# Side-chain requirements of a nanobody against a bacterial Rieske domain

## The starting interface

The starting design was a 113-residue nanobody modelled against a bacterial Rieske domain-containing protein, which it met mainly through CDR1 and CDR2. All structures and binding effects described here were predicted by computation, not measured in a laboratory.

Target sequence: MTSLGLLGQGVGILFSFLQPRVEEGAFGGRFTVGKVEDFPVGSVTYFRQGQFYLAHLEGGFLALYRVCTHLGCIVKWVEEKQRFQCPCHAAVFNEVGEVLAGPPPRPLDLFAVEIVEGEITVDTGTIVQRSSFEESQLAGS

Starting nanobody: QVQLVESGGGLVQPGRSLRLSCAASGYSIRYKDMAWYRQAPGKQRELVASITGRGVAEYADSVKGRFTISRDNGKNTVYLQMNSLKPEDTAVYYCNVIGTNYWGQGTQVTVSS

Modelled complex:
Amino acid sequence: MTSLGLLGQGVGILFSFLQPRVEEGAFGGRFTVGKVEDFPVGSVTYFRQGQFYLAHLEGGFLALYRVCTHLGCIVKWVEEKQRFQCPCHAAVFNEVGEVLAGPPPRPLDLFAVEIVEGEITVDTGTIVQRSSFEESQLAGS
Amino acid sequence: QVQLVESGGGLVQPGRSLRLSCAASGYSIRYKDMAWYRQAPGKQRELVASITGRGVAEYADSVKGRFTISRDNGKNTVYLQMNSLKPEDTAVYYCNVIGTNYWGQGTQVTVSS
């Protein structure tokens, strides 16, 4: 019987538990969210594990990072108002993530969206900061 | 550069209607939230109506049921249909792209006998 062997196994389990896991379909990785047909124009769909909203606008898709650009609170899409609202300091963003009201200094950040043969993939490992919305940011336009 | 030009104001009798237009140039209003504000002499500018990029409208209580905001993205234009006008509606009306410093120069609406 070796006490060192038991301690070694315990430390290994603890390290495994403490280390974050980045798998496909986890935040920091790539998300295959479905096909273009699955998301009607005008839809805003929340992907909690990817921490983004997928918005299908007339000109294409945006993957909007859920983090308010003021102090990092989580924004919520309010369907009745067609706006993102941050509960912390009353920030409001429109459907393309531009600031309508409140303290944020820039629009909601984006994740890269790729569409290949109608399949939508969002790369949550790449955050794109922007100073304004530009139509060139839409994927699939 | 960016211009917002309001039109359609004028002098009308109480109970009549006017339709205001706000034509944008140098800037696409598609996907943008738009608003009409008004300012009467000696008063602060107040929000009258707003409309989201997809056409969801909100109104100040004082104009609900009488005013209708609408948009035509193809003409890059926002409208304010003002029915059942009252003397209290007398003001300069301004168009604004919400969240920006883009404002029109205003159009005068006067409701008087």

Numbering is sequential along each chain. In CDR1, Arg30, Lys32 and Asp33 formed salt bridges with the target's Glu58, Glu98 and Arg83, respectively, while Tyr31 lay against its Val96, Phe133 and Glu135. In CDR2, Arg54 paired with the target's Glu95, Thr52 and Val56 rested on its Gln82, and the binder's own Glu58 paired with its Lys81. Ile98 of CDR3 touched the target's Leu100.

Every change named below was made in the binder, and each variant was compared with the working design, the best obtained up to that point.

## The CDR1 and CDR2 contacts

Tyr31→Thr + Gly53→Arg was evaluated for its effect on binding, and the prediction was strongly unfavorable. No reliable binding mode emerged. Tyr31 had covered the target's Val96 and Phe133 and hydrogen-bonded to its Gly59 backbone, a reach threonine lacks. Arginine also added bulk where glycine had grazed the target's Glu95, so either change could have been responsible.

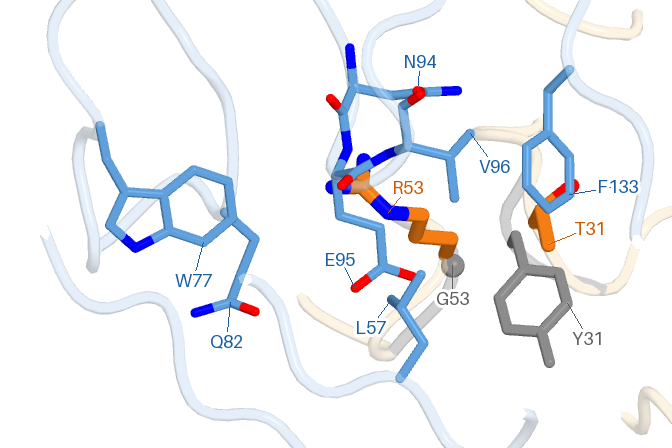
Tyr31→Thr + Gly53→Arg overlaid on the earlier pose near the target's Glu95, Val96 and Phe133, with old side chains gray, new ones orange and target residues blue. The close-ups each come from a single predicted structure, whose polar contacts are dashed; a bond that most other predictions lack is treated as absent in the text.

With Thr52→Ile + Arg54→Asn in place, the binder was predicted to fall far short of the working design. Its position became uncertain. Arg54 had hydrogen-bonded to the target's Gly42 backbone and Gln82 while pairing with Glu95, and a short, neutral asparagine probably could not do the same. Isoleucine meanwhile removed a hydroxyl beside the target's Gln82.

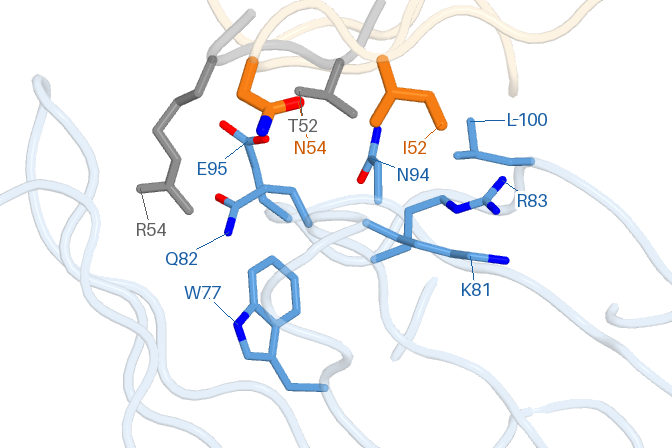
Thr52→Ile + Arg54→Asn, shown with the target's Trp77, Gln82 and Glu95.

The computed result for Arg30→Lys + Gly53→Lys was much poorer binding. The complex could not be modelled with confidence. Lysine preserved the charge with which Arg30 had met the target's Glu58, so suspicion fell more on crowding at position 53, despite the target's acidic Glu95 nearby.

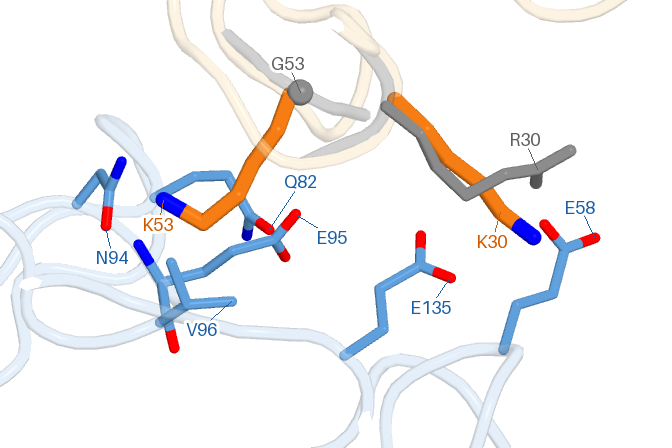
Arg30→Lys + Gly53→Lys overlaid on the earlier pose, with the target's Glu58, Glu95 and Glu135.

The predicted grip of the Tyr31→His + Asp33→Asn variant loosened greatly. No dependable pose was found. Histidine kept a ring for the target's Val96 and Phe133, whereas asparagine removed the charge that had paired with its Arg83. That loss was a plausible cause, although the pair did not isolate it.

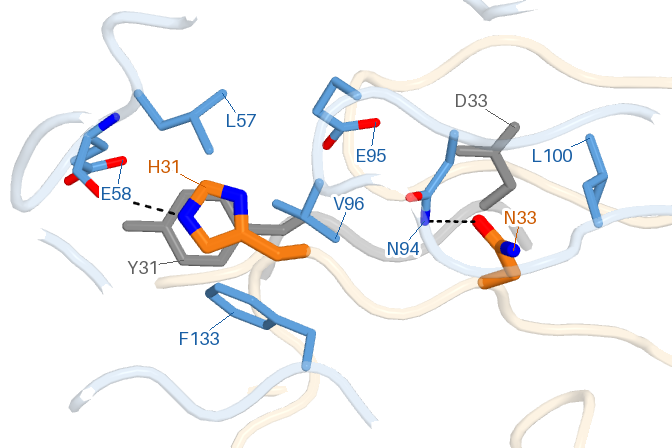
Tyr31→His + Asp33→Asn, shown with the target's Val96, Leu100 and Phe133.

In this binder, Ser28→Asn + Glu58→Asp reduced predicted binding. The placement was again uncertain. Ser28 had made no lasting contact, but the binder's Glu58 had formed a salt bridge with the target's Lys81. Aspartate, one methylene shorter, may have held the same charge too far away.

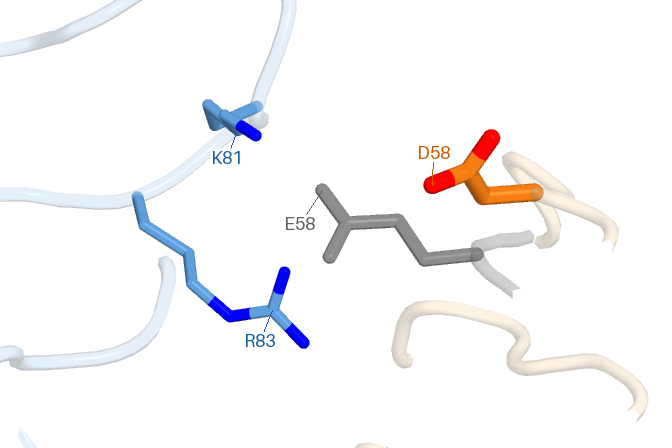
The binder's Glu58→Asp change, shown with the target's Lys81 and Arg83.

## Around the target's Arg83 and Leu100

Asp33→Trp + Ile98→Phe hurt modelled binding severely. Both original residues had rested on the target's Leu100, and Asp33 had also paired with its Arg83. The variant had no trustworthy pose, plausibly because the rings overfilled this patch and left the arginine without its acidic partner.

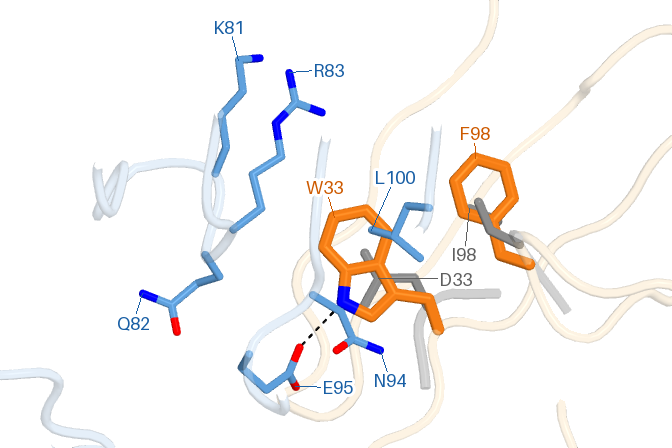
Asp33→Trp + Ile98→Phe, shown with the target's Arg83 and Leu100.

For Arg30→Asn + Ile98→Leu, the prediction was favorable. Position 30 exchanged its salt bridge with the target's Glu58 for a hydrogen bond to its Glu135, showing that the bridge was dispensable in the model. Leu98 only brushed the target's Arg83 and Leu100, where isoleucine had packed against Leu100. These contacts did not readily explain the gain. The variant became the working design.

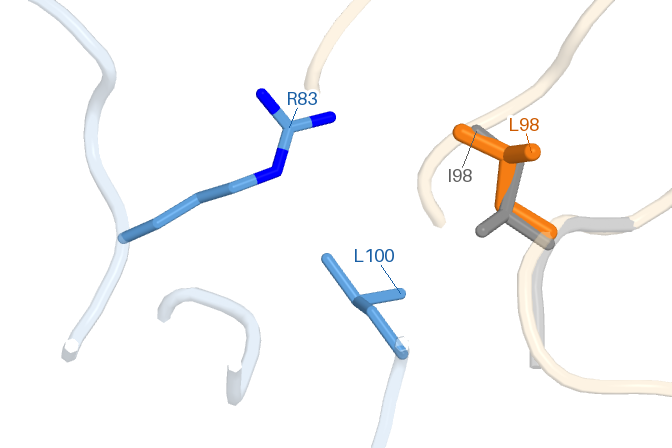
Ile98→Leu, shown with the target's Arg83 and Leu100.

With Asp33→Glu + Gly53→Ala in place, the binder was predicted to outperform the working design. Glu33 kept the salt bridge with the target's Arg83 and the packing on Leu100, while Ala53, like glycine, grazed its Glu95. The binder's Arg54 actually lost its bonds to the target's Gly42 backbone and Glu95. A longer acid or a stiffer CDR2 may have helped, but the contacts gave no clear reason. Both changes were carried forward.

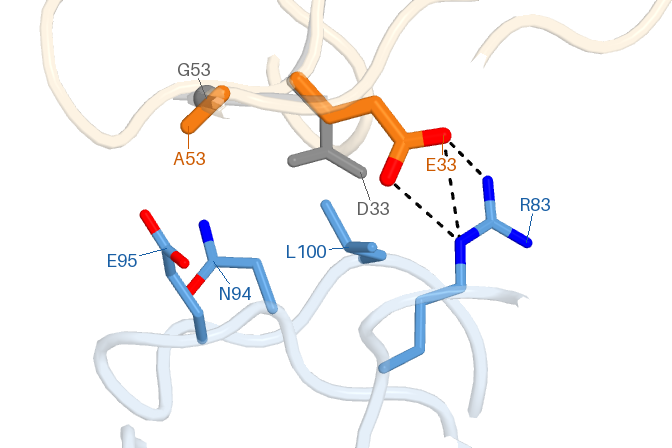
Asp33→Glu + Gly53→Ala, shown with the target's Arg83, Glu95 and Leu100.

## The surface around the target's Glu95, Val96 and Glu98

The computed outcome of Lys32→Tyr + Gly55→Ile was a large loss of binding. No convincing complex resulted. Tyrosine could not reproduce the salt bridge between Lys32 and the target's Glu98. Gly55 had made no stable contact, but a branched residue there may have strained the CDR2 turn.

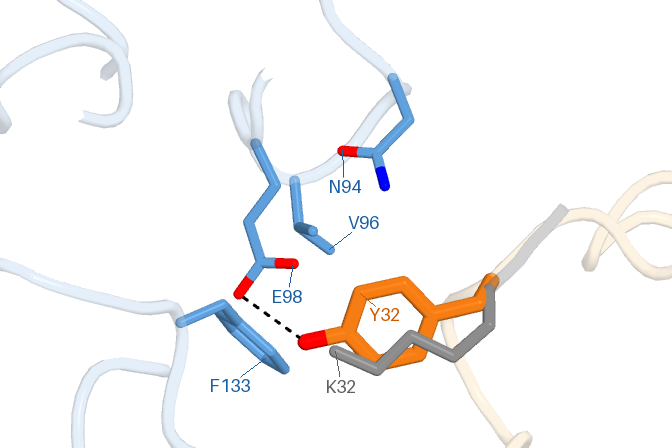
Lys32→Tyr, shown with the target's Val96, Glu98 and Phe133.

The modelled grip of the Asn30→Gly + Arg54→Asn variant weakened sharply. Its pose was unresolved. By this stage Asn30 only skimmed the target's Glu135, whereas Arg54 hydrogen-bonded to its Val41 backbone and lay across Gly42, Gln82 and Glu95. Losing the arginine was therefore the likelier cause.

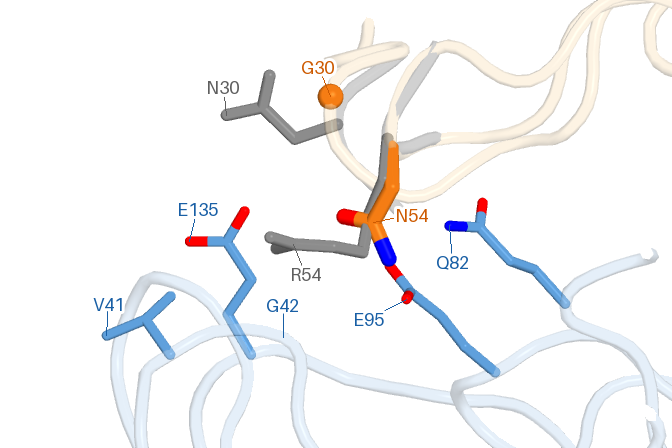
Asn30→Gly + Arg54→Asn overlaid on the earlier pose, with the target's Val41, Gly42, Glu95 and Glu135.

Tyr31→Ser + Ala53→Lys greatly reduced predicted binding. The binder found no well-defined position. Serine was probably too small for the surface Tyr31 had covered, which included the target's Leu57, Val96, Phe133 and Leu138. As in the first variant, however, removal of the ring coincided with a long basic residue at position 53, and the effects could not be separated.

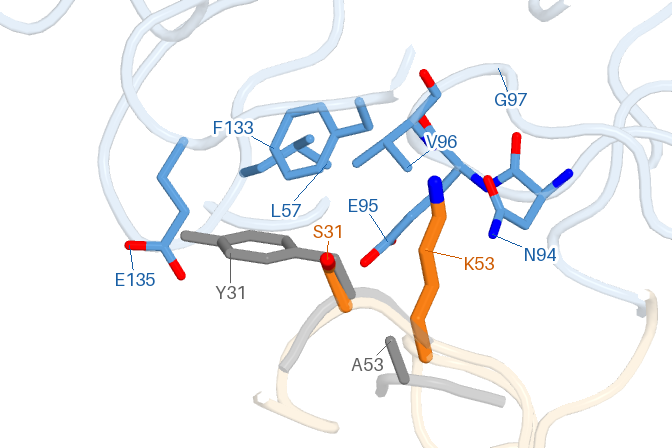
Tyr31→Ser + Ala53→Lys overlaid on the earlier pose, with the target's Leu57, Glu95, Val96 and Phe133.

Tyr31→His + Val56→Leu helped binding in the model. His31 stayed on the target's Val96 and Phe133, gave up Leu57, Glu135 and Leu138, and hydrogen-bonded to its Glu95 and Glu58 backbone, as suits a polar ring at an acidic edge. Leu56 extended valine's contact with the target's Gln82 to Lys81.

Elsewhere, the binder's Glu33 and Ala53 settled against the target's Arg83 and Glu95, and Arg54 regained its bond to the Gly42 backbone, although Thr52 and Arg54 lost some packing. Both changes entered the working design, which suggested that the earlier setback with His31 owed more to Asp33→Asn.

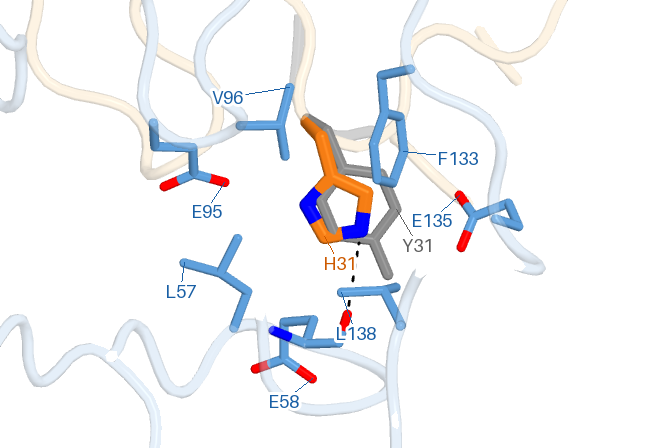
Tyr31→His, shown with the target's Glu58, Glu95, Val96 and Phe133.

## CDR3 and the target's Gln82 region

The prediction for Leu98→Ala + Gly99→Ser was unfavorable. Ser99 packed against the target's Leu100 and hydrogen-bonded to its backbone, where glycine had made only glancing contact. However, Ala98 no longer reached the target's Arg83, and the binder's Glu33 lost its packing on that arginine. Leu98 may thus have supported the neighboring ion pair despite its own light contact.

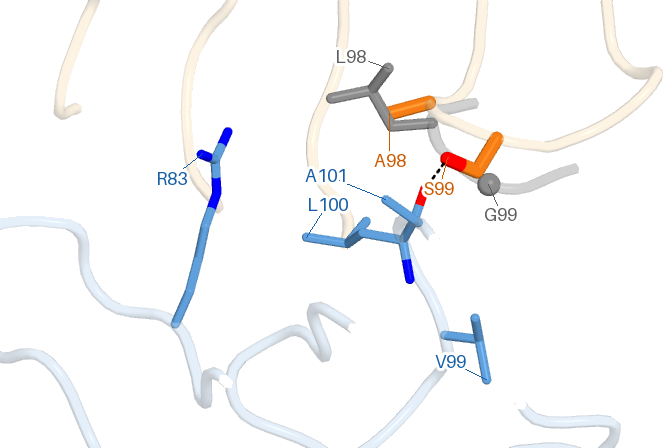
Leu98→Ala + Gly99→Ser, shown with the target's Arg83, Val99 and Leu100.

With Leu56→Phe + Leu98→Tyr in place, the binder was predicted to perform far below the working design. Phe56 kept the target's Gln82 but lost Lys81, and Tyr98 touched Arg83 and Leu100 no more than leucine had. The binder's Thr52 regained packing on Gln82, but Glu33 lost its packing on Arg83, and Arg54 lost both Trp77 and its salt bridge with Glu95. The rings seemed to disturb the fit without adding useful contact.

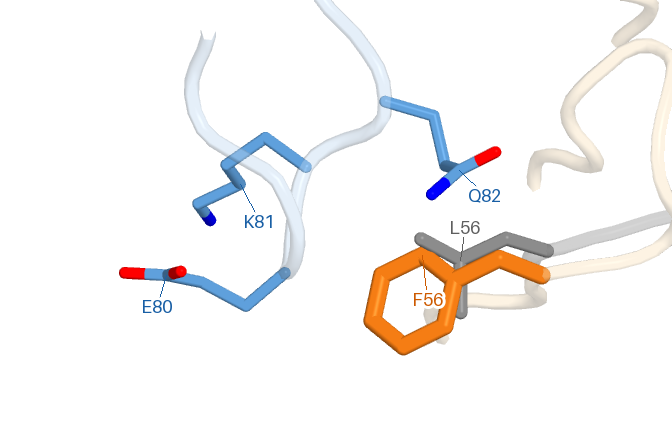
Leu56→Phe, shown with the target's Glu80, Lys81 and Gln82.

For Ala53→Arg + Arg54→Asp, the computed result was much weaker binding. No credible pose remained. Arg54 had lain on the target's Gly42, Trp77 and Gln82 and paired with Glu95, which aspartate would be expected to repel. An arginine one position earlier, where alanine had fitted against Glu95, did not compensate.

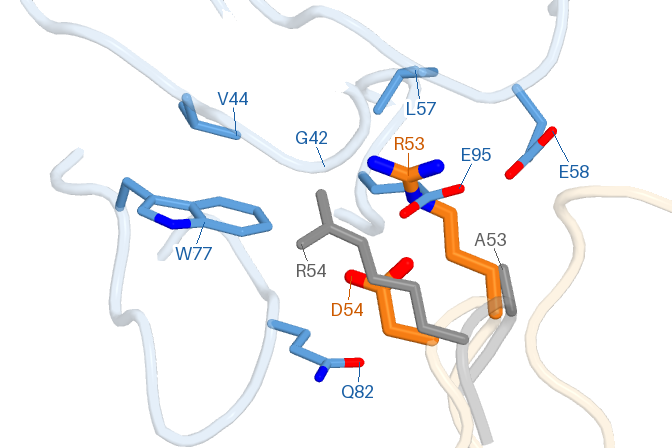
Ala53→Arg + Arg54→Asp overlaid on the earlier pose, with the target's Gly42, Trp77, Gln82 and Glu95.

The predicted hold of the Thr52→Pro + Leu56→Phe variant slackened considerably. Proline lost threonine's hydrogen bond to the target's Gln82, and Phe56 made no stable contact where leucine had covered Lys81 and Gln82. The binder's Arg54 also let go of the target's Gly42 backbone and Trp77, and Glu33 lost its packing on Arg83, consistent with a distorted CDR2 shifting the interface.

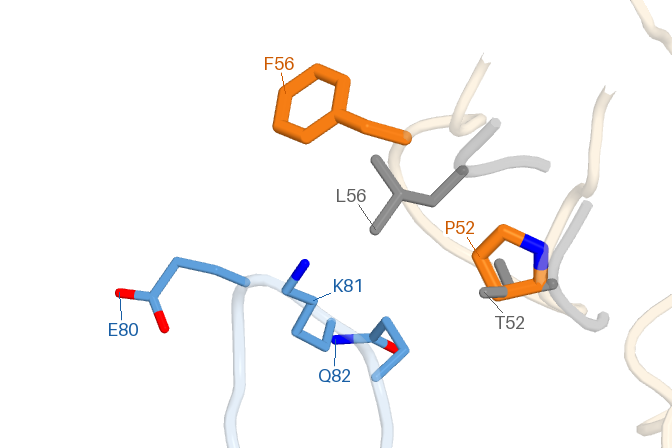
Thr52→Pro + Leu56→Phe, shown with the target's Glu80, Lys81 and Gln82.

Lys32→His + Arg54→His markedly reduced modelled binding. The complex could not be placed reliably. Histidine is shorter than either original residue and mostly uncharged at neutral pH, so it probably sustained neither the salt bridge with the target's Glu98 nor that with its Glu95.

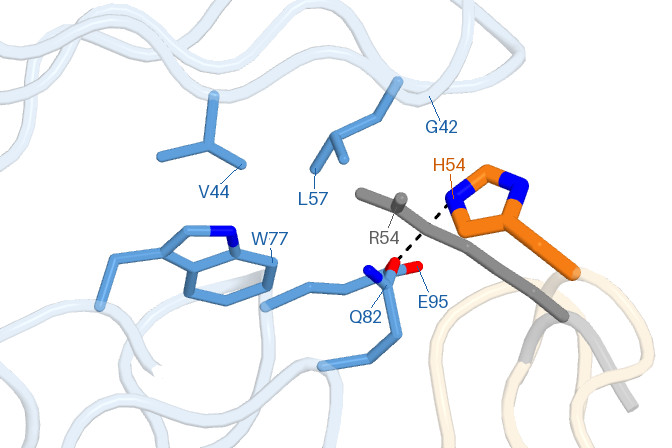
Arg54→His, shown with the target's Gly42, Trp77, Gln82 and Glu95.

## What the target asks of a binder

The best design overall carried Arg30→Asn + Tyr31→His + Asp33→Glu + Gly53→Ala + Val56→Leu + Ile98→Leu. It was predicted to bind far better than the starting design, and its interface was modelled with confidence.

Final nanobody: QVQLVESGGGLVQPGRSLRLSCAASGYSINHKEMAWYRQAPGKQRELVASITARGLAEYADSVKGRFTISRDNGKNTVYLQMNSLKPEDTAVYYCNVLGTNYWGQGTQVTVSS

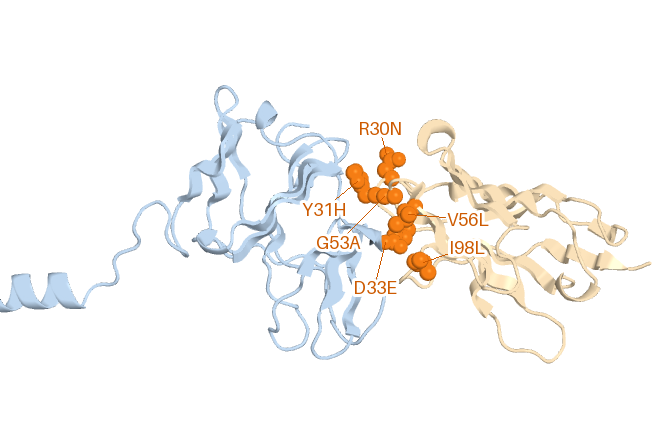
The final complex, with the target pale blue, the binder pale orange and side chains that differ from the start as orange spheres.

Because changes came in pairs, the preference at any one position remains an inference. The predictions favored complementary charges: binder Arg54 and Lys32 for the target's Glu95 and Glu98, an acid at binder position 33 for its Arg83, and the binder's Glu58 for its Lys81. Arg54 also packed on the target's Gly42, Trp77 and Gln82, and every variant that replaced it scored far worse in the model.

Among these charges, the predictions favored a ring at binder position 31 over the target's Val96 and Phe133, with histidine adding hydrogen bonds. They also favored a small residue at 53 against the target's Glu95, threonine at 52 for its Gln82, and medium-sized aliphatic side chains at 56 and 98, with leucine at both in the best design. Position 30 needed no charge.

The predictions argued against long basic residues at binder position 53, aromatic rings at 56 or 98, very small side chains at 31 or 98, and removing or reversing the charges at 32, 33 and 54.